Engineer: This site on a peptidylprolyl isomerase mixes greasy side chains, charged groups and exposed backbone. How does a nanobody make up for the water it displaces there?

The target is: MQTTGSGIQYQVTKQGDGGAKPPKGTKVKAHYTGWLKGFNDGPAFDSSRTKGRFFEFQAGVGQVIPGWDEMICDMTKGEARNIILPPNMAYGSRGAGGVIPPNATLYFEMELVDF

The starting nanobody is: EVQLVESGGGLVQAGDSLRLSCTASGRTFSVPLMAWFRQAPGKEREFVSVIRWKDGSTDYADSVRGRFSISADSAKNTVYLQMNSLKPEDTAVYYCAVSRNSSLNDNYGLILFPHWGQGTQVTVSS

Co-folded model of the target and the binder:
Amino acid sequence: MQTTGSGIQYQVTKQGDGGAKPPKGTKVKAHYTGWLKGFNDGPAFDSSRTKGRFFEFQAGVGQVIPGWDEMICDMTKGEARNIILPPNMAYGSRGAGGVIPPNATLYFEMELVDF
Amino acid sequence: EVQLVESGGGLVQAGDSLRLSCTASGRTFSVPLMAWFRQAPGKEREFVSVIRWKDGSTDYADSVRGRFSISADSAKNTVYLQMNSLKPEDTAVYYCAVSRNSSLNDNYGLILFPHWGQGTQVTVSS
């Protein structure tokens, strides 16, 4: 895995088209699955794949947790990654009531489907 | 920093109504969406309803459409969830969450909502 200056660890699991990366503010379509303990370790806490619909948001403008904004803006169309987000790139000391505990490291598989 | 406090939960019988409140404090003025989610024992958290702060537009999960109504009082920084015709399957901890995304669509994933309340229990007995 590679480590960013912000402390995100990631590994490209599927190569994208090698073209443009989403400019800030671009509406993107993604898929993801998230875990608390490790990739595919225990039940996912969330997934767009079980819903059968793309997850859509504007990249790089704070609509998602910070680690997601950093990662998605560095991907090309069709790229998938495994990412490990430290708490400060996710939900921090607050967590997300009942689901994400305080100071949790999060594990995601994510895919940039289209933009 | 945004803080969210839910209230209004309780034990009711099937067919009853309840109204939940979520009061936001801190930097809530700039948050476009406020939503309700719920989590029943042993189940994944599911989306319930969302309201767009700016214009009052709403969306609902199919399982609650026509029974639940979301509304907002901007003067009090409060969002309400009116739950009518409650069923035992509505039993869950209900969570309020906020998002900087302004789009109303069917895919309200956890990562869209960086800030969450601590939850309020709703129990519906038959």
């Amino acid at each position: 895995m590679q480590t960013t200056g912000s402390g995100i660890q990631y590994q490209v699991t599927k190569q994208g088209d090698g073209g443009a990366k989403p400019p800030k503010g671009t509406k993107v379509k993604a898929h993801y699955t998230g875990w608390l303990k490790g990739f595919n370790d225990g039940p996912a806490f969330d997934s767009s794949r079980t819903k059968g619909r793309f997850f859509e948001f504007q990249a790089g403008v704070g609509q998602v947790i910070p680690g997601w904004d950093e990662m998605i803006c560095d991907m090309t169309k069709g790229e998938a990654r495994n990412i490990i987000l430290p708490p400060n790139m996710a939900y921090g000391s607050r967590g997300a009531g009942g689901v994400i505990p305080p100071n949790a490291t999060l594990y995601f598989e994510m895919e940039l489907v289209d933009f | 920093e945004v803080q969210l406090v839910e209230s209004g939960g309780g034990l009711v019988q099937a067919g009853d109504s309840l109204r939940l409140s979520c009061t936001a404090s801190g930097r809530t003025f700039s948050v476009p969406l406020m939503a309700w989610f719920r989590q029943a024992p042993g189940k994944e958290r599911e989306f319930v309803s969302v309201i767009r702060w700016k214009d009052g537009s709403t969306d609902y999960a199919d399982s609650v459409r026509g029974r639940f109504s979301i509304s907002a009082d901007s003067a009090k920084n409060t969002v309400y969830l009116q739950m009518n015709s409650l069923k035992p399957e509505d039993t869950a901890v209900y969570y309020c969450a906020v998002s900087r995304n302004s789009s109303l669509n069917d895919n309200y994933g956890l990562i869209l909502f960086p800030h969450w309340g601590q939850g309020t229990q709703v129990t519906v007995s038959s």

Analyst: That depends on matching both shape and chemistry. All structures and binding effects here are computed from modelled interfaces, not measured. Numbering runs sequentially along each chain, without an antibody scheme.

Engineer: The starting design has no reliable pose, so its contacts are unknown. What is the expected outcome of leucine in place of Ile111, in the binder's CDR3 loop?

Analyst: Probably improved binding. Leu111 nestles against the target's Tyr32, Phe55, Ile65, Trp68 and Phe108. Branching farther from the backbone may suit this aromatic pocket. This mutant becomes the baseline.

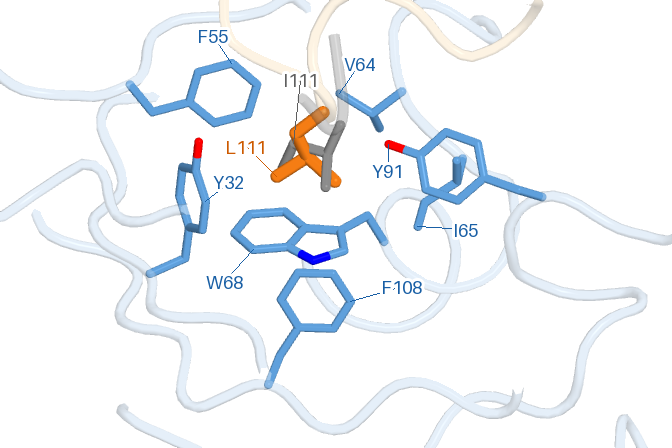
Leucine in place of Ile111 near target Phe55 and Trp68, with the old side chain gray, the new orange and target residues blue. In every panel, a dashed line is a polar contact in that particular model; a bond that most other predictions lack is treated as absent in the text.

Engineer: Binder Asn101 hydrogen-bonds to the target's Glu56 backbone and rests on Gln63. Would arginine there loosen the grip?

Analyst: No, the predicted grip stays about the same, so the baseline stands. Arg101 loses the bond and only grazes Gln63, suggesting those contacts matter little here.

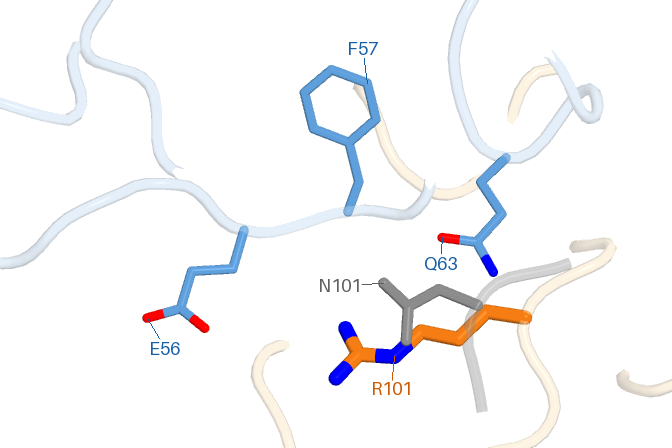
Arginine in place of Asn101, near target Glu56 and Gln63.

Engineer: Binder Arg100 lies against target Gly62 and Gln63. What does threonine in its place do to affinity?

Analyst: Reduces it, in the prediction. Thr100 bonds to the Gly62 backbone, but binder Asn101 loses its hydrogen bond and Leu110 leaves target Val99. A short, branched side chain may seat the loop less well.

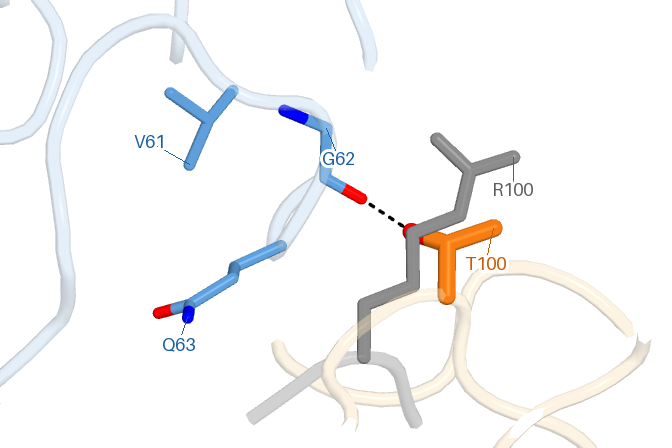
Threonine in place of Arg100, near target Gly62 and Gln63.

Engineer: Is binding lower or higher with glutamine in place of that Arg100, plus tyrosine in place of binder Pro114, which touches target Val64 and Ile65?

Analyst: Lower, as modelled, and no reliable pose emerges. Losing arginine's charge or replacing a compact ring with a bulky one could each be responsible.

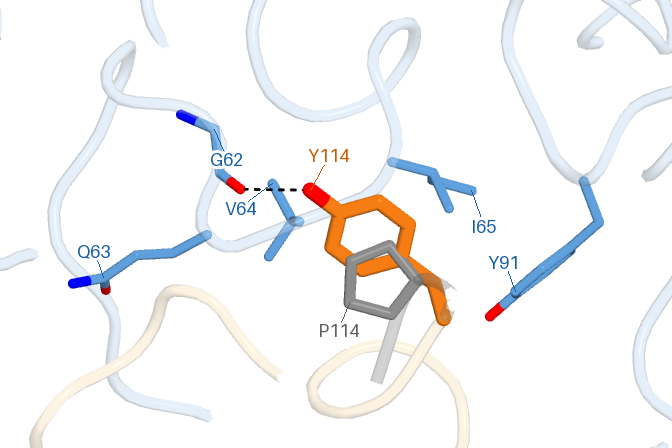
Tyrosine in place of Pro114, near target Val64 and Ile65.

Engineer: Binder Leu111 occupies the aromatic pocket. What is the expected outcome of threonine there?

Analyst: Probably greatly diminished binding, with no dependable pose. Threonine likely underfills the pocket and brings a hydroxyl into greasy surroundings. Like isoleucine, it also branches beside the backbone.

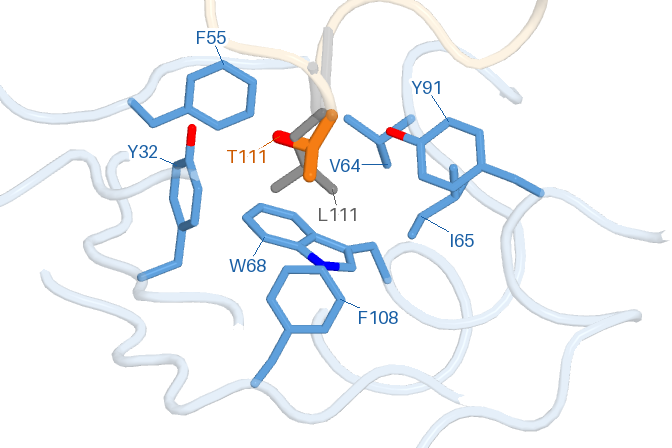
Threonine in place of Leu111, near target Tyr32, Phe55 and Trp68.

Engineer: Binder Asn101 still contacts Glu56 and Gln63, while Asn107 brushes target Lys51, Arg53, Phe54 and Phe55. Would arginine at 101 with aspartate at 107 loosen the grip?

Analyst: No, the predicted grip tightens, and both enter the baseline. Asp107 forms salt bridges with Lys51 and Arg53, while Arg101 retains asparagine's contacts. Binder Leu110 gains target Ala96 but loses a backbone bond to Asp46. Since arginine alone changed little, the charge pairing probably helps.

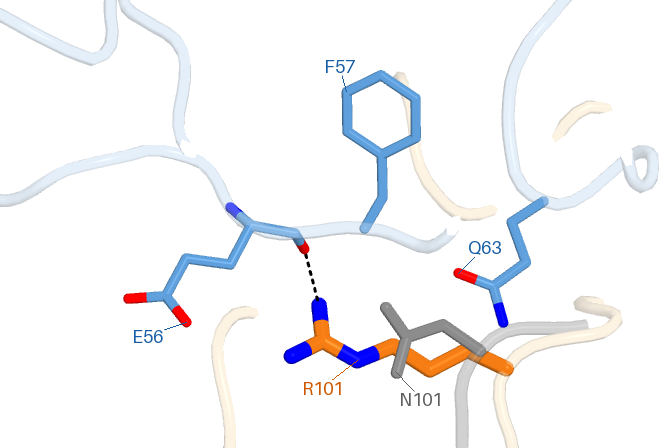
Arginine in place of Asn101, near target Glu56 and Gln63.

Engineer: Binder Leu110 touches target Phe45, Ala96 and Ile100, and its backbone bonds to Tyr91. What does arginine there do to affinity, alongside alanine in place of the salt-bridging Asp107?

Analyst: Reduces it sharply, by prediction, leaving the pose uncertain. The pair removes salt bridges and puts charge on a hydrophobic patch; their effects cannot be separated.

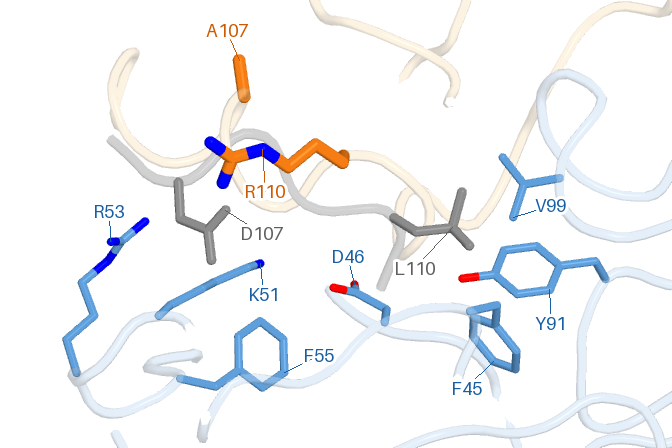
Arginine in place of Leu110 and alanine in place of Asp107, overlaid on the earlier design's pose near target Phe45, Lys51 and Arg53.

Engineer: Binder Leu112 leans on target Phe55. Is binding lower or higher with histidine in its place?

Analyst: Higher, as computed, so histidine joins the baseline. It also leans on Phe55, while binder Arg101 loses its bond to Glu56. A ring may suit that aromatic neighbor, but the contacts leave the gain unexplained.

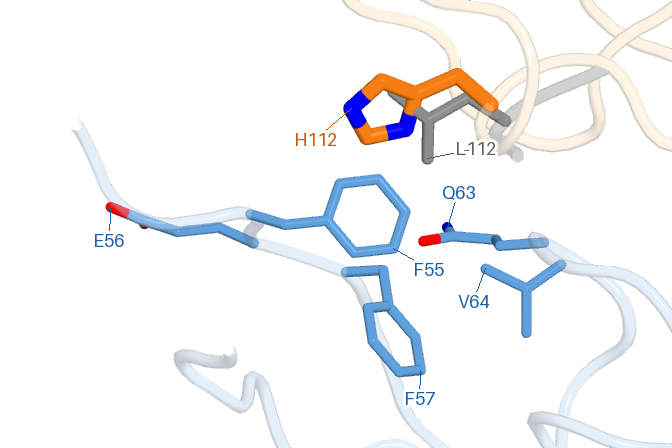
Histidine in place of Leu112, near target Phe55 and Glu56.

Engineer: Binder Arg101 touches target Gln63, and Pro114 touches Gln63, Val64 and Ile65. What should we expect from alanine at 101 with glutamate at 114?

Analyst: Probably much weaker binding, without a reliable pose. A carboxylate beside valine and isoleucine could be costly, though trimming Arg101 may contribute too.

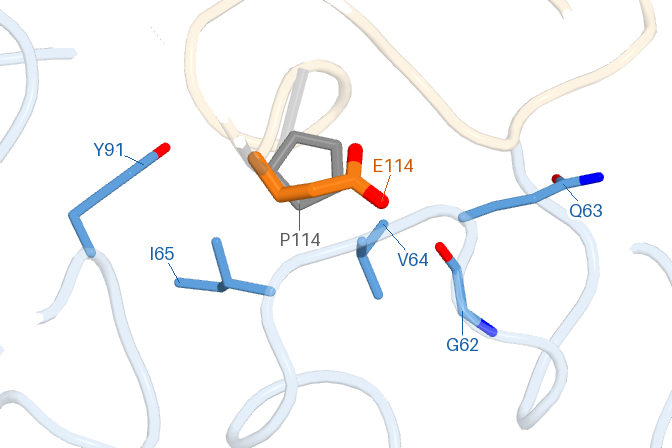
Glutamate in place of Pro114, near target Gln63, Val64 and Ile65.

Engineer: Binder Gly109 just skims target Lys51. Would proline in its place loosen the grip?

Analyst: No, the modelled grip tightens, making this the baseline. Pro109 meets target Phe55, and binder His112 gains a bond to the Glu56 backbone. Leu110 trades target Phe45, Ala96 and Ile100 for Val99. Proline plausibly stiffens the loop while adding nonpolar contact.

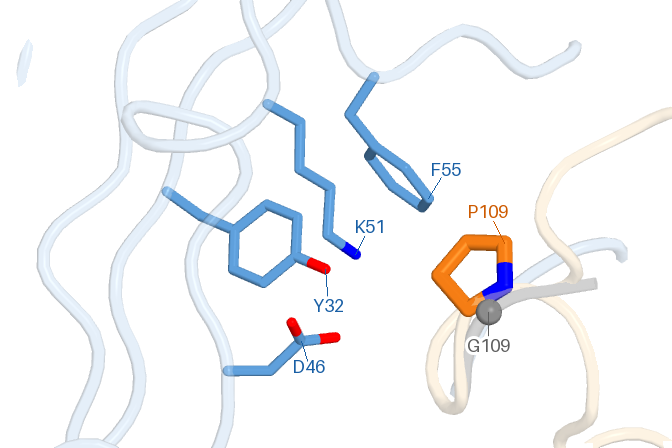
Proline in place of Gly109, near target Lys51 and Phe55.

Engineer: In this baseline, binder Arg101 bonds to the Glu56 backbone and touches Gln63. What does glycine there do to affinity?

Analyst: Reduces the predicted affinity. Gly101 hardly reaches Gln63. The lost bond has proved dispensable before, so extra loop flexibility may be the problem.

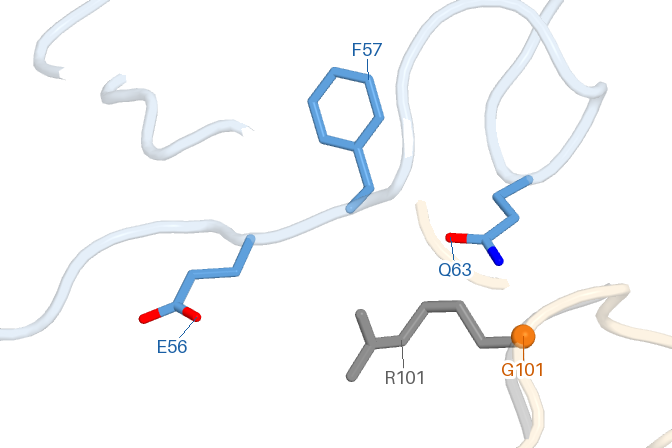
Glycine in place of Arg101, near target Glu56 and Gln63.

Engineer: Binder Leu104 and Asn105 make no lasting target contact. Is binding lower or higher with phenylalanine at 104 and aspartate at 105?

Analyst: Higher, in the prediction, and both are carried forward. Neither settles on the target, but binder Asp106 gains a salt bridge with Arg53. Asp107 shifts its packing from Arg53 to Lys51, and Leu110 from Val99 to Phe45. The benefit seems indirect, perhaps through loop shape or charge, and neither substitution can be credited separately.

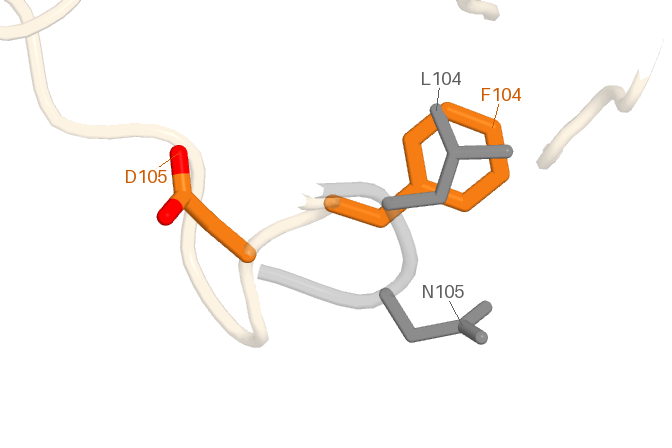
Phenylalanine in place of Leu104 and aspartate in place of Asn105, with no target residue close enough to draw.

Engineer: Binder Pro109 rests on target Phe55. What is the expected outcome of restoring glycine?

Analyst: Probably diminished binding. Gly109 has no steady contact. The binder also loses Arg101's bond to Glu56, Asp106's salt bridge and Leu110's packing on Tyr91, which supports the idea that proline organizes the loop.

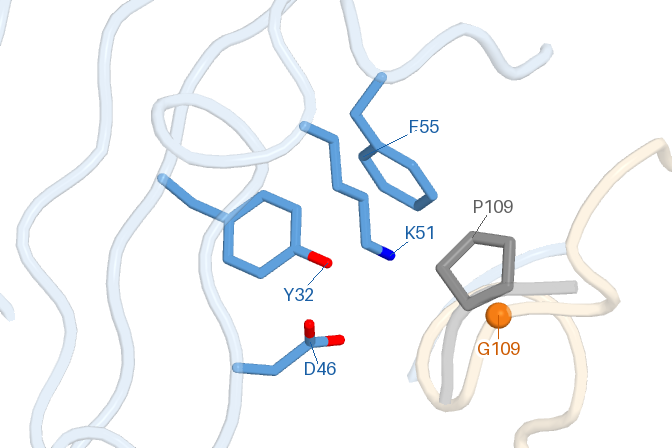
Glycine in place of Pro109, near target Lys51 and Phe55.

Engineer: Binder Arg100 still lies along target Gly62 and Gln63. Would lysine there loosen the grip?

Analyst: No, the computed grip is about the same, and arginine stays. Lysine touches the same residues, suggesting that a long, positive side chain suffices.

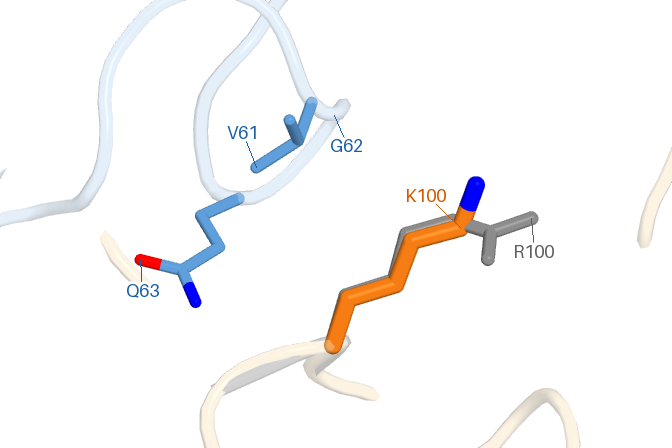
Lysine in place of Arg100, near target Gly62 and Gln63.

Engineer: Binder His112 touches target Phe55 and bonds to the Glu56 backbone. What does arginine in its place do to affinity?

Analyst: Reduces it, as modelled. Arg112 keeps the Phe55 contact but loses the bond. Histidine also outdid leucine before that bond appeared, so its compact ring may matter as well.

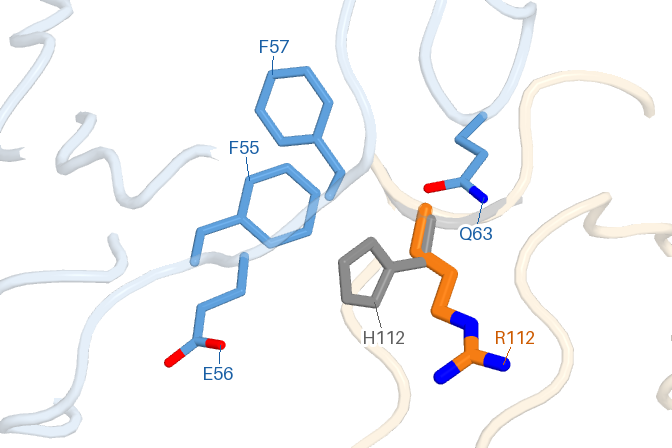
Arginine in place of His112, near target Phe55 and Glu56.

Engineer: Binder Leu110 now touches target Phe45, Tyr91, Ala96 and Ile100, with its backbone bonded to Tyr91. Is binding lower or higher with isoleucine?

Analyst: Neither; the prediction is essentially the same, so leucine stays. Isoleucine keeps Phe45, Ile100 and the bond, exchanging packing on Tyr91 and Ala96 for Val99. This patch apparently accepts either shape.

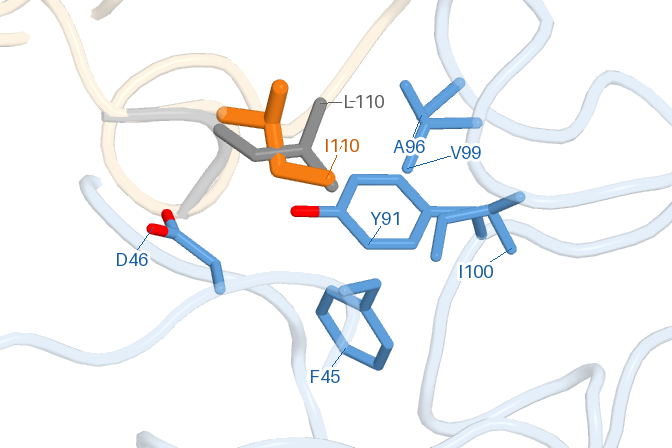
Isoleucine in place of Leu110, near target Phe45, Tyr91 and Val99.

Engineer: Which design comes out best overall?

Analyst: The one carrying Arg101, Phe104, Asp105, Asp107, Pro109, Leu111 and His112. It has a confidently modelled interface and far better predicted binding than the start.

Its sequence is: EVQLVESGGGLVQAGDSLRLSCTASGRTFSVPLMAWFRQAPGKEREFVSVIRWKDGSTDYADSVRGRFSISADSAKNTVYLQMNSLKPEDTAVYYCAVSRRSSFDDDYPLLHFPHWGQGTQVTVSS

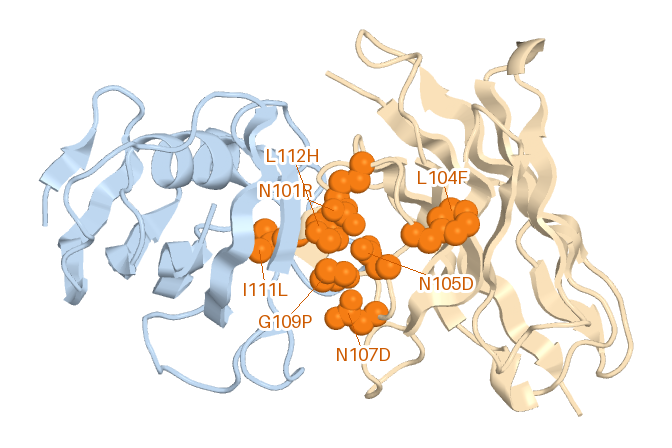
The final complex, with the target pale blue, the binder pale orange and side chains that differ from the start as orange spheres.

Engineer: So what does this target want from a binder?

Analyst: The predictions favor a hydrophobic center in CDR3: leucine at 111 in the aromatic pocket, leucine or isoleucine at 110, and proline at 109 and histidine at 112 against target Phe55. Around it, they favor binder aspartates at 106 and 107 facing the target's Lys51 and Arg53 patch, arginine or lysine at 100, and arginine or asparagine at 101. Binder Pro114 covers target Ile65, while framework residues, including Tyr95 and Trp116, meet the target loop from Arg94 to Val99.

They argue against threonine at binder positions 100 or 111, glycine at 101 or 109, and arginine at 112. Charge at 110 and bulk or charge at 114 also look risky, though that evidence comes only from paired substitutions.